Interviewer: What surface does this nanobody cover?

Designer: A patch of strands, loops and helix on a GNAT family acetyltransferase from Allokutzneria. Both the structures and the binding effects here are computed, and would need experiments to confirm them.

Interviewer: The target sequence is: MGGVQNGVRLRYMTEAEYESFRRRAVADYAAFNVEAGNWDAEGAPERAAAEQEKLLPHGIATPGHHLFTARDGDTVVGTLWIAERGEGTGRFAYIYEIHVAESLRGKGYGEAIMRAAEGEADALGVDTIKLNVHAHNAAARSLYTKLGYGEATILMTKRLT

The starting nanobody is: QVKLQESGGGLVQPGGSLRLSCASSVPTSTLHYMGWYRQAPGKQRELVAGIFASGSTNYADSVKGRFTISRDDAKNTVFLQMNSLTTEDTAVYYCNALLDTTTSARRYWGQGTQVTVSS

Modelled complex:
């Protein structure tokens, strides 16, 4: 029963959908790291692609990784990349990416996908779901707080002059 | 619920061949993906070979040219032909399937079949 709520349903990505996801996710990951000050802009897309290849060497067939489109009826409204992490009683689900199509933002799809992701975590038999969120992403942080997420770790930075 | 039953494992000499079968309780034509994974003692489970609904296949580098995955929808079965086996291929082999329906998307595992390659 995973993923169906208020018309939002998760489907595994097709090969074509995975390729579109991969290109966008690589670009987003590169942009995220440049904005965070972790990477120089030069070479960032190539580095992001290499790191994603390490995480998903077999795409949707990669063990422990689950790659979905999120749909409202026949319309793809977003994607979800969720993975199993940890071992034994310390297993948890980790959201690598949640994406809502830009033209469809602000309509509740982010919440619907997050609730579907919690359903997937239940189906995986874990009681904990983790994610990272950019400090500047106030809308996502507000959504996660509304859904009962707490802060587990906070990375603090200071530029020395 | 999808049930997957592996068969065809056993003991074989190096250089030998085995053919694994994975029977599905639902039509294999309805499955998004079926694949073979293996786990040797003390190691993590790894992809061996998979086949998508499209018919596209993928293989781990370590088995390319030696193993062939195929699907027979009339029998609701996926096969793994394993040739030129070495002791490095010793593991429990698991069948995996991804099912998409209009109401759910789920991943299913078989219970595994032992393959042992030794003199």
């Amino acid at each position: 029963m995973g993923g169906v709520q208020n018309g939002v349903r998760l489907r595994y990505m097709t090969e074509a959908e995975y390729e579109s996801f991969r290109r966008r996710a690589v670009a987003d990951y590169a942009a995220f790291n440049v904005e965070a000050g972790n990477w120089d802009a030069e070479g960032a897309p190539e580095r992001a692609a290499a790191e994603q290849e390490k995480l998903l060497p077999h795409g949707i067939a990669t063990p422990g990784h689950h790659l979905f489109t999120a749909r409202d009826g026949d319309t793809v409204v977003g994607t979800l990349w969720i993975a199993e992490r940890g071992e034994g009683t310390g297993r948890f689900a980790y959201i690598y990416e949640i994406h809502v199509a830009e033209s469809l933002r602000g309509k509740g799809y982010g919440e619907a996908i997050m609730r579907a992701a919690e359903g997937e975590a239940d189906a995986l038999g874990v009681d904990t779901i983790k994610l990272n969120v950019h400090a500047h992403n106030a809308a996502a942080r507000s959504l996660y707080t509304k859904l009962g997420y707490g802060e587990a770790t906070i990375l603090m930075t200071k530029r020395l002059t | 619920q999808v049930k997957l039953q592996e068969s065809g494992g056993g003991l074989v000499q190096p250089g030998g061949s085995l053919r694994l079968s994975c029977a599905s309780s639902v039509p294999t034509s309805t499955l998004h993906y079926m694949g073979w994974y293996r786990q040797a003692p003390g190691k993590q489970r790894e992809l061996v070979a998979g086949i998508f609904a499209s018919g596209s296949t993928n293989y781990a580098d370590s088995v390319k040219g030696r193993f062939t995955i195929s699907r027979d929808d009339a029998k609701n079965t996926v096969f793994l032909q394993m040739n030129s086996l070495t002791t490095e291929d010793t593991a429990v082999y698991y069948c995996n399937a991804l099912l998409d329906t209009t109401t759910s998307a789920r991943r299913y595992w078989g219970q595994g079949t032992q393959v042992t390659v030794s003199s």

How do they meet?

Designer: I number sequentially along each chain, without an antibody scheme. The binder's CDR3 lies along the target strand from Arg9 to Tyr12, CDR1 reaches Thr14, and CDR2 meets Glu15. Framework residues cover the target loop from His58 to Pro63. Each variant is compared with the parent sequence, the best design so far.

Interviewer: What happens with L99F and D100P in CDR3?

Designer: Predicted affinity falls sharply. The binder's Leu99 only grazes target Tyr12, but its Asp100 forms a salt bridge with Arg11 and a hydrogen bond to the Tyr12 backbone. Proline can do neither and restricts the loop's shape. The variant has no reliable pose, and either swap could contribute.

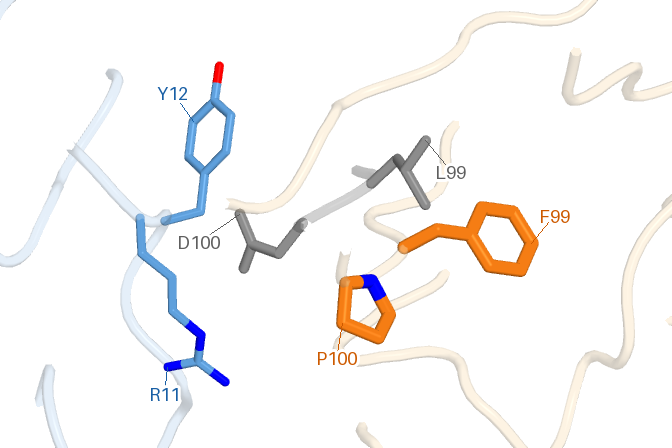
D100P and L99F near target Arg11 and Tyr12, with old side chains gray, new ones orange and target residues blue. Only one of the repeated predictions is pictured each time, with dashes for its possible hydrogen bonds; a bond that most other predictions lack is treated as absent in the text.

Interviewer: And S54R with D100I?

Designer: Computed binding goes far down, with no dependable placement. In the parent sequence, Ser54 of CDR2 hydrogen-bonds to target Glu15. Arginine complements that charge but may be too long, while isoleucine removes Asp100's polar contacts.

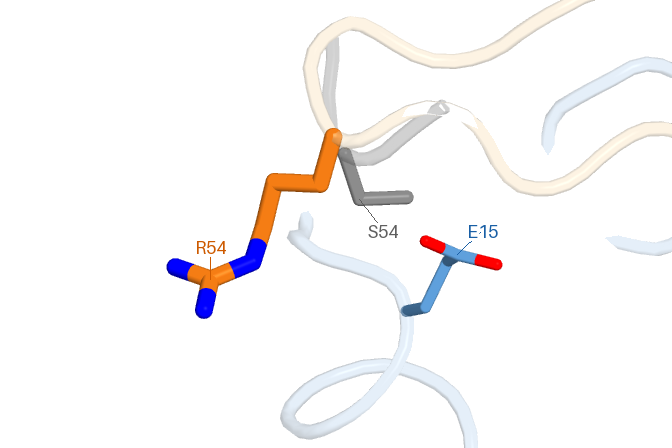
S54R beside target Glu15, laid onto the parent's pose.

Interviewer: How does D100I fare with S104P?

Designer: It underperforms badly in silico. The binder's Ser104 has no lasting target contact, though proline could bend CDR3 differently. The Asp100 salt bridge is again given up, and no convincing pose emerges.

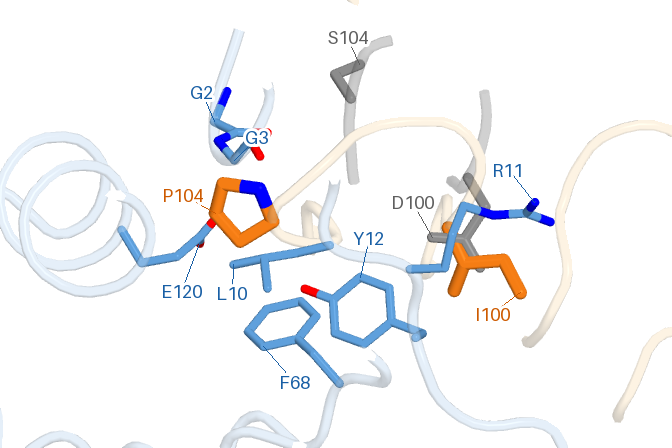
D100I and S104P on the parent's pose, with target residues including Leu10, Arg11, Tyr12 and Phe68.

Interviewer: What about F52K and S54N in CDR2?

Designer: They are predicted to destabilize the complex greatly. The binder's Phe52 rests against target Glu15 and Ile60. Lysine lacks that broad, nonpolar face, and asparagine changes the reach of the hydrogen bond at 54. Both are possible causes, since the pose is uncertain.

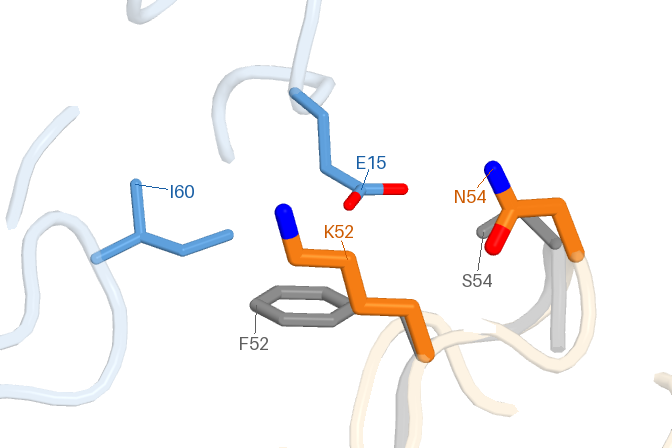
F52K and S54N near target Glu15 and Ile60, laid onto the parent's pose.

Interviewer: Take F52N with D100E.

Designer: Predicted affinity decreases steeply, again without a trustworthy pose. Glutamate keeps the binder's negative charge but extends it farther, and asparagine gives up the ring covering target Ile60. Keeping the charge at 100 is not enough for this pair.

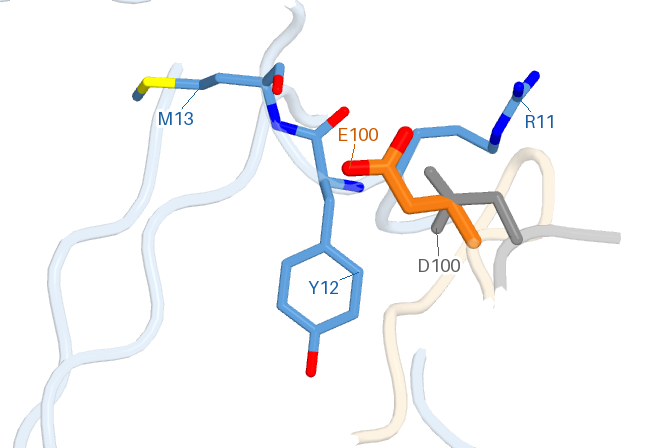
D100E near target Arg11, Tyr12 and Met13, laid onto the parent's pose.

Interviewer: What does H32T do in CDR1?

Designer: Computed binding goes down a long way. The binder's His32 lies against target Tyr12 and Thr14 and hydrogen-bonds to the Met13 backbone. Threonine is probably too short to do the same, and this one swap leaves the complex without a clear pose.

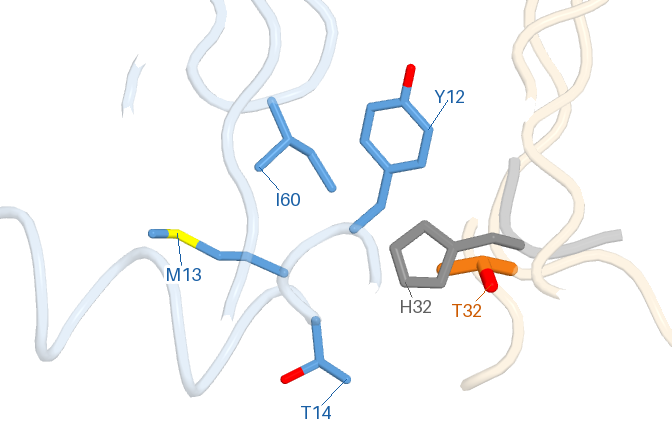
H32T among target Tyr12, Met13, Thr14 and Ile60.

Interviewer: And L99V with A105I in CDR3?

Designer: Predicted affinity rises substantially, and this becomes the parent sequence. Val99 has no steady contact. Where the binder's Ala105 touched target Tyr12 and Phe68, Ile105 lies against Arg11 and Tyr12. The pose shifts: binder Arg107 gains contact with Tyr12, His32 loses its contacts with Tyr12 and Met13, and Asp100 loosens from Arg11. Extra nonpolar surface or a reshaped loop may help, but neither swap can take the credit alone.

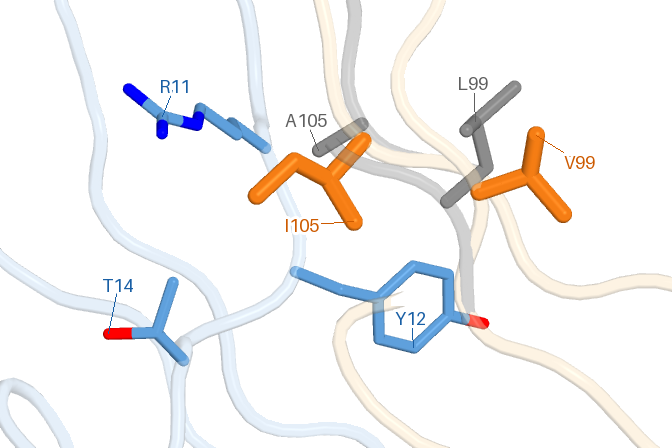
A105I and L99V near target Arg11, Tyr12 and Thr14, with the old binder laid onto the new pose.

Interviewer: How about S54K with R107M?

Designer: That variant underperforms heavily in silico and cannot be placed reliably. Methionine cannot reproduce the binder's hydrogen bond from Arg107 to the target's Ile60 backbone. Lysine also puts a long chain where the short Ser54 met Glu15.

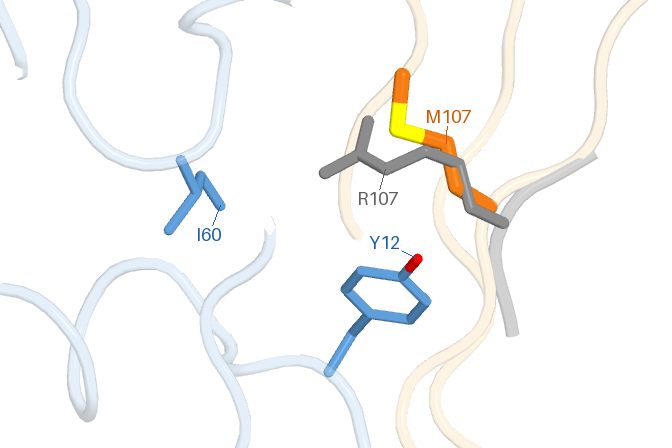
R107M near target Tyr12 and Ile60, laid onto the parent's pose.

Interviewer: What does D100N do alone?

Designer: Predicted affinity falls. The binder's Asp100 now only brushes target Arg11, whereas Asn100 lies against Tyr12 and hydrogen-bonds to its backbone. Binder His32 regains its bond to Met13, and Ile105 reaches Leu10 and Phe68. However, binder Tyr37 loses its packing on Ala61, and Arg107 its packing on Tyr12. This mixed exchange does not clearly explain the decline.

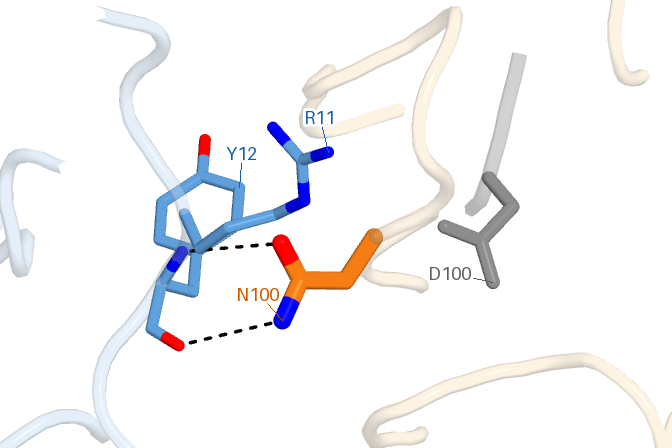
D100N beside target Arg11 and Tyr12, with the old binder laid onto the new pose.

Interviewer: And S54I?

Designer: It is predicted to destabilize the complex severely, leaving no credible pose. Isoleucine has no hydroxyl to offer target Glu15, and a branched hydrocarbon is probably a poor neighbor for that carboxylate.

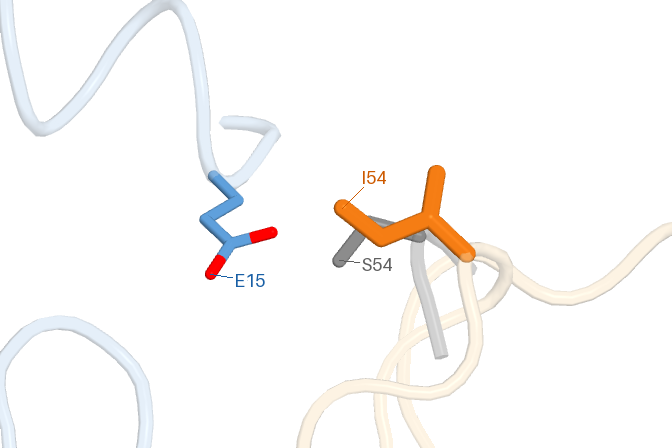
S54I beside target Glu15, laid onto the parent's pose.

Interviewer: What comes of Y33K with D100W?

Designer: Computed binding goes down sharply. The binder's Tyr33, in CDR1, covers target Ala61, a small nonpolar surface that seems ill suited to lysine. Tryptophan may crowd the strand near Arg11. With no settled pose, I cannot separate the two effects.

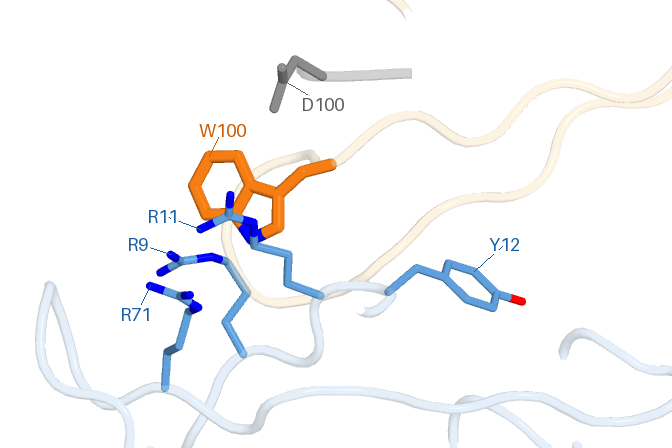
D100W near target Arg9, Arg11, Tyr12 and Arg71, laid onto the parent's pose.

Interviewer: What about S54L?

Designer: Predicted affinity decreases greatly. Leu54 makes no lasting target contact, and both the binder's Ser54 and Ser56 hydrogen bonds to Glu15 disappear. That suggests the two serines work together, so replacing one can dislodge the other.

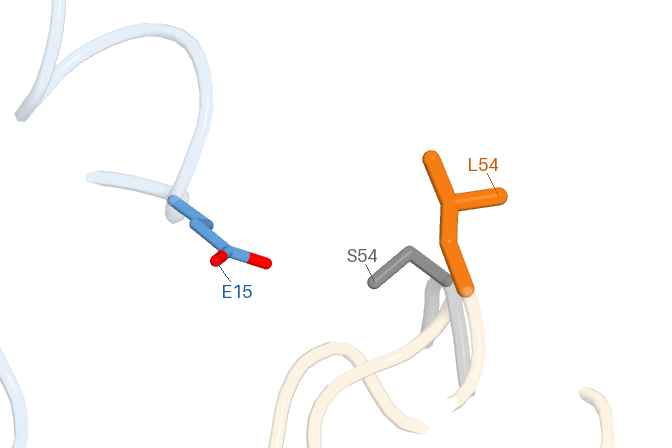
S54L beside target Glu15.

Interviewer: And Y59V with I105M?

Designer: The pair underperforms by a wide margin in silico. The binder's Tyr59, in CDR2, skims target His58, and valine loses that touch. Met105 keeps Ile105's contact with Arg11 but not with Tyr12. Both serine bonds to Glu15 vanish, as does binder Tyr37's packing on Ala61, so the disturbance seems to spread across the interface.

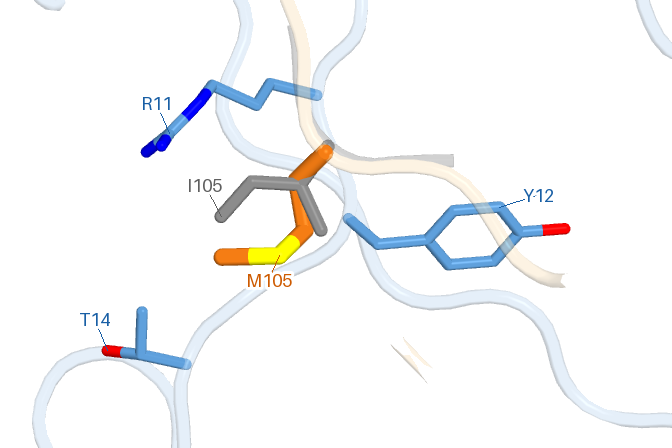
I105M near target Arg11, Tyr12 and Thr14.

Interviewer: How does N58I in CDR2 fare?

Designer: Computed binding goes up, and the swap joins the parent sequence. The binder's Asn58 grazes the target's His58, while isoleucine lightly touches both that histidine and Ala61. A nonpolar side chain may suit this loop better, although such faint contacts explain little.

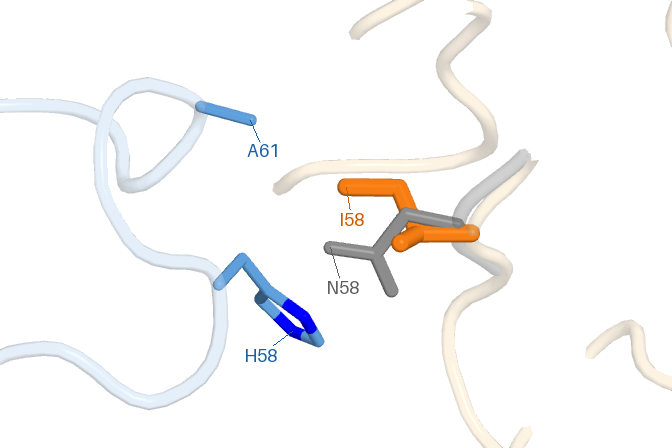
N58I near target His58 and Ala61.

Interviewer: What about V99Y with T103Y?

Designer: Predicted affinity falls a long way. Neither valine nor tyrosine at binder position 99 holds a target contact. Thr103 now rests on target Arg9, which Tyr103 hardly reaches. Binder Asp100 gains a salt bridge to Arg11, but that does not compensate. Two large rings may strain CDR3.

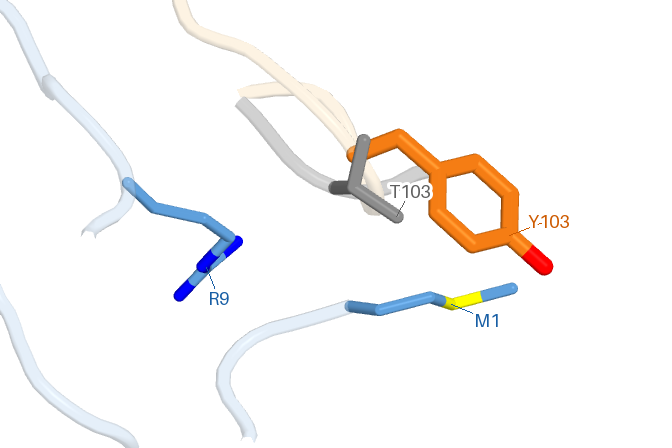
T103Y near target Met1 and Arg9, with the old binder laid onto the new pose.

Interviewer: And I105E?

Designer: Predicted affinity is essentially unchanged, so the parent sequence stays. Like isoleucine, Glu105 lies against target Arg11 and Tyr12. It adds a salt bridge to Arg11 and bonds to the Leu10 and Tyr12 backbones. Binder Asp100 pairs with Arg9, while Thr103 leaves it. The cost of stripping water from charged groups may offset the new bonds.

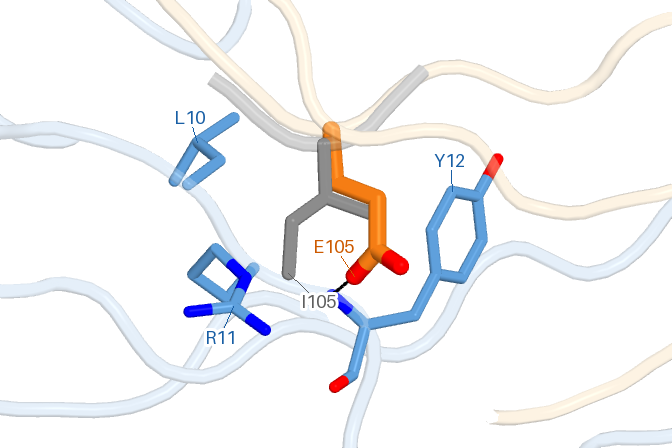
I105E near target Leu10, Arg11 and Tyr12, with the old binder laid onto the new pose.

Interviewer: What happens with D100N and I105A together?

Designer: They are predicted to stabilize the complex, and both are kept. The binder's Asp100 had no steady contact in this parent, but Asn100 lies against target Arg11 and Tyr12 and bonds to the Tyr12 backbone. Ala105 touches both residues and Phe68. Binder His32 regains Tyr12 and Met13, although Thr103 leaves Arg9, Ser104 leaves Leu10, and Arg106 loses a salt bridge to Glu120. D100N alone lowered predicted affinity in an earlier parent, so context appears to matter. Perhaps alanine leaves room for asparagine to settle.

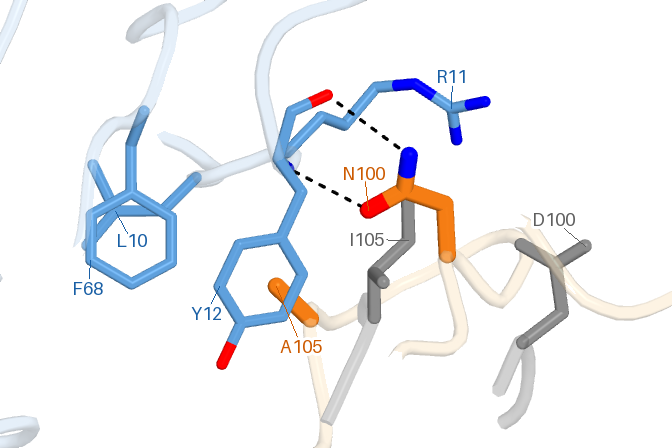
I105A and D100N near target Leu10, Arg11, Tyr12 and Phe68, with the old binder laid onto the new pose.

Interviewer: Which design is best overall?

Designer: That one, which far outperforms the start in silico and has a confidently modelled interface. It carries N58I, L99V and D100N, with position 105 back at alanine.

Its sequence is: QVKLQESGGGLVQPGGSLRLSCASSVPTSTLHYMGWYRQAPGKQRELVAGIFASGSTIYADSVKGRFTISRDDAKNTVFLQMNSLTTEDTAVYYCNALVNTTTSARRYWGQGTQVTVSS

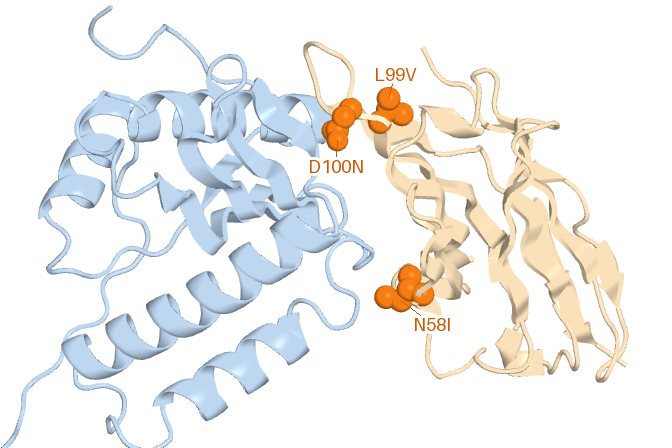
The final complex, with the target pale blue, the binder pale orange and side chains that differ from the start as orange spheres.

Interviewer: So what does this target want from a binder?

Designer: The predictions favor small hydroxyl side chains at binder positions 54 and 56 to meet target Glu15, and histidine at 32 against Tyr12 through Thr14. Along the target strand, they favor asparagine at 100 paired with alanine at 105, with valine at 99. Isoleucine at binder position 58 suits the target's His58 loop.

The best model also keeps the binder's Phe52 on Ile60, Tyr33 and Tyr37 at Ala61, and Arg107 reaching Tyr12, His66 and Glu120, though no single swap isolates their value.

The predictions argue against large nonpolar residues at 54 and threonine at 32. Paired swaps also caution against long positive side chains at 54, aromatics at 99, bulk or proline at 100, and losing the ring at 52. An added salt bridge to Arg11 does not by itself guarantee higher predicted affinity.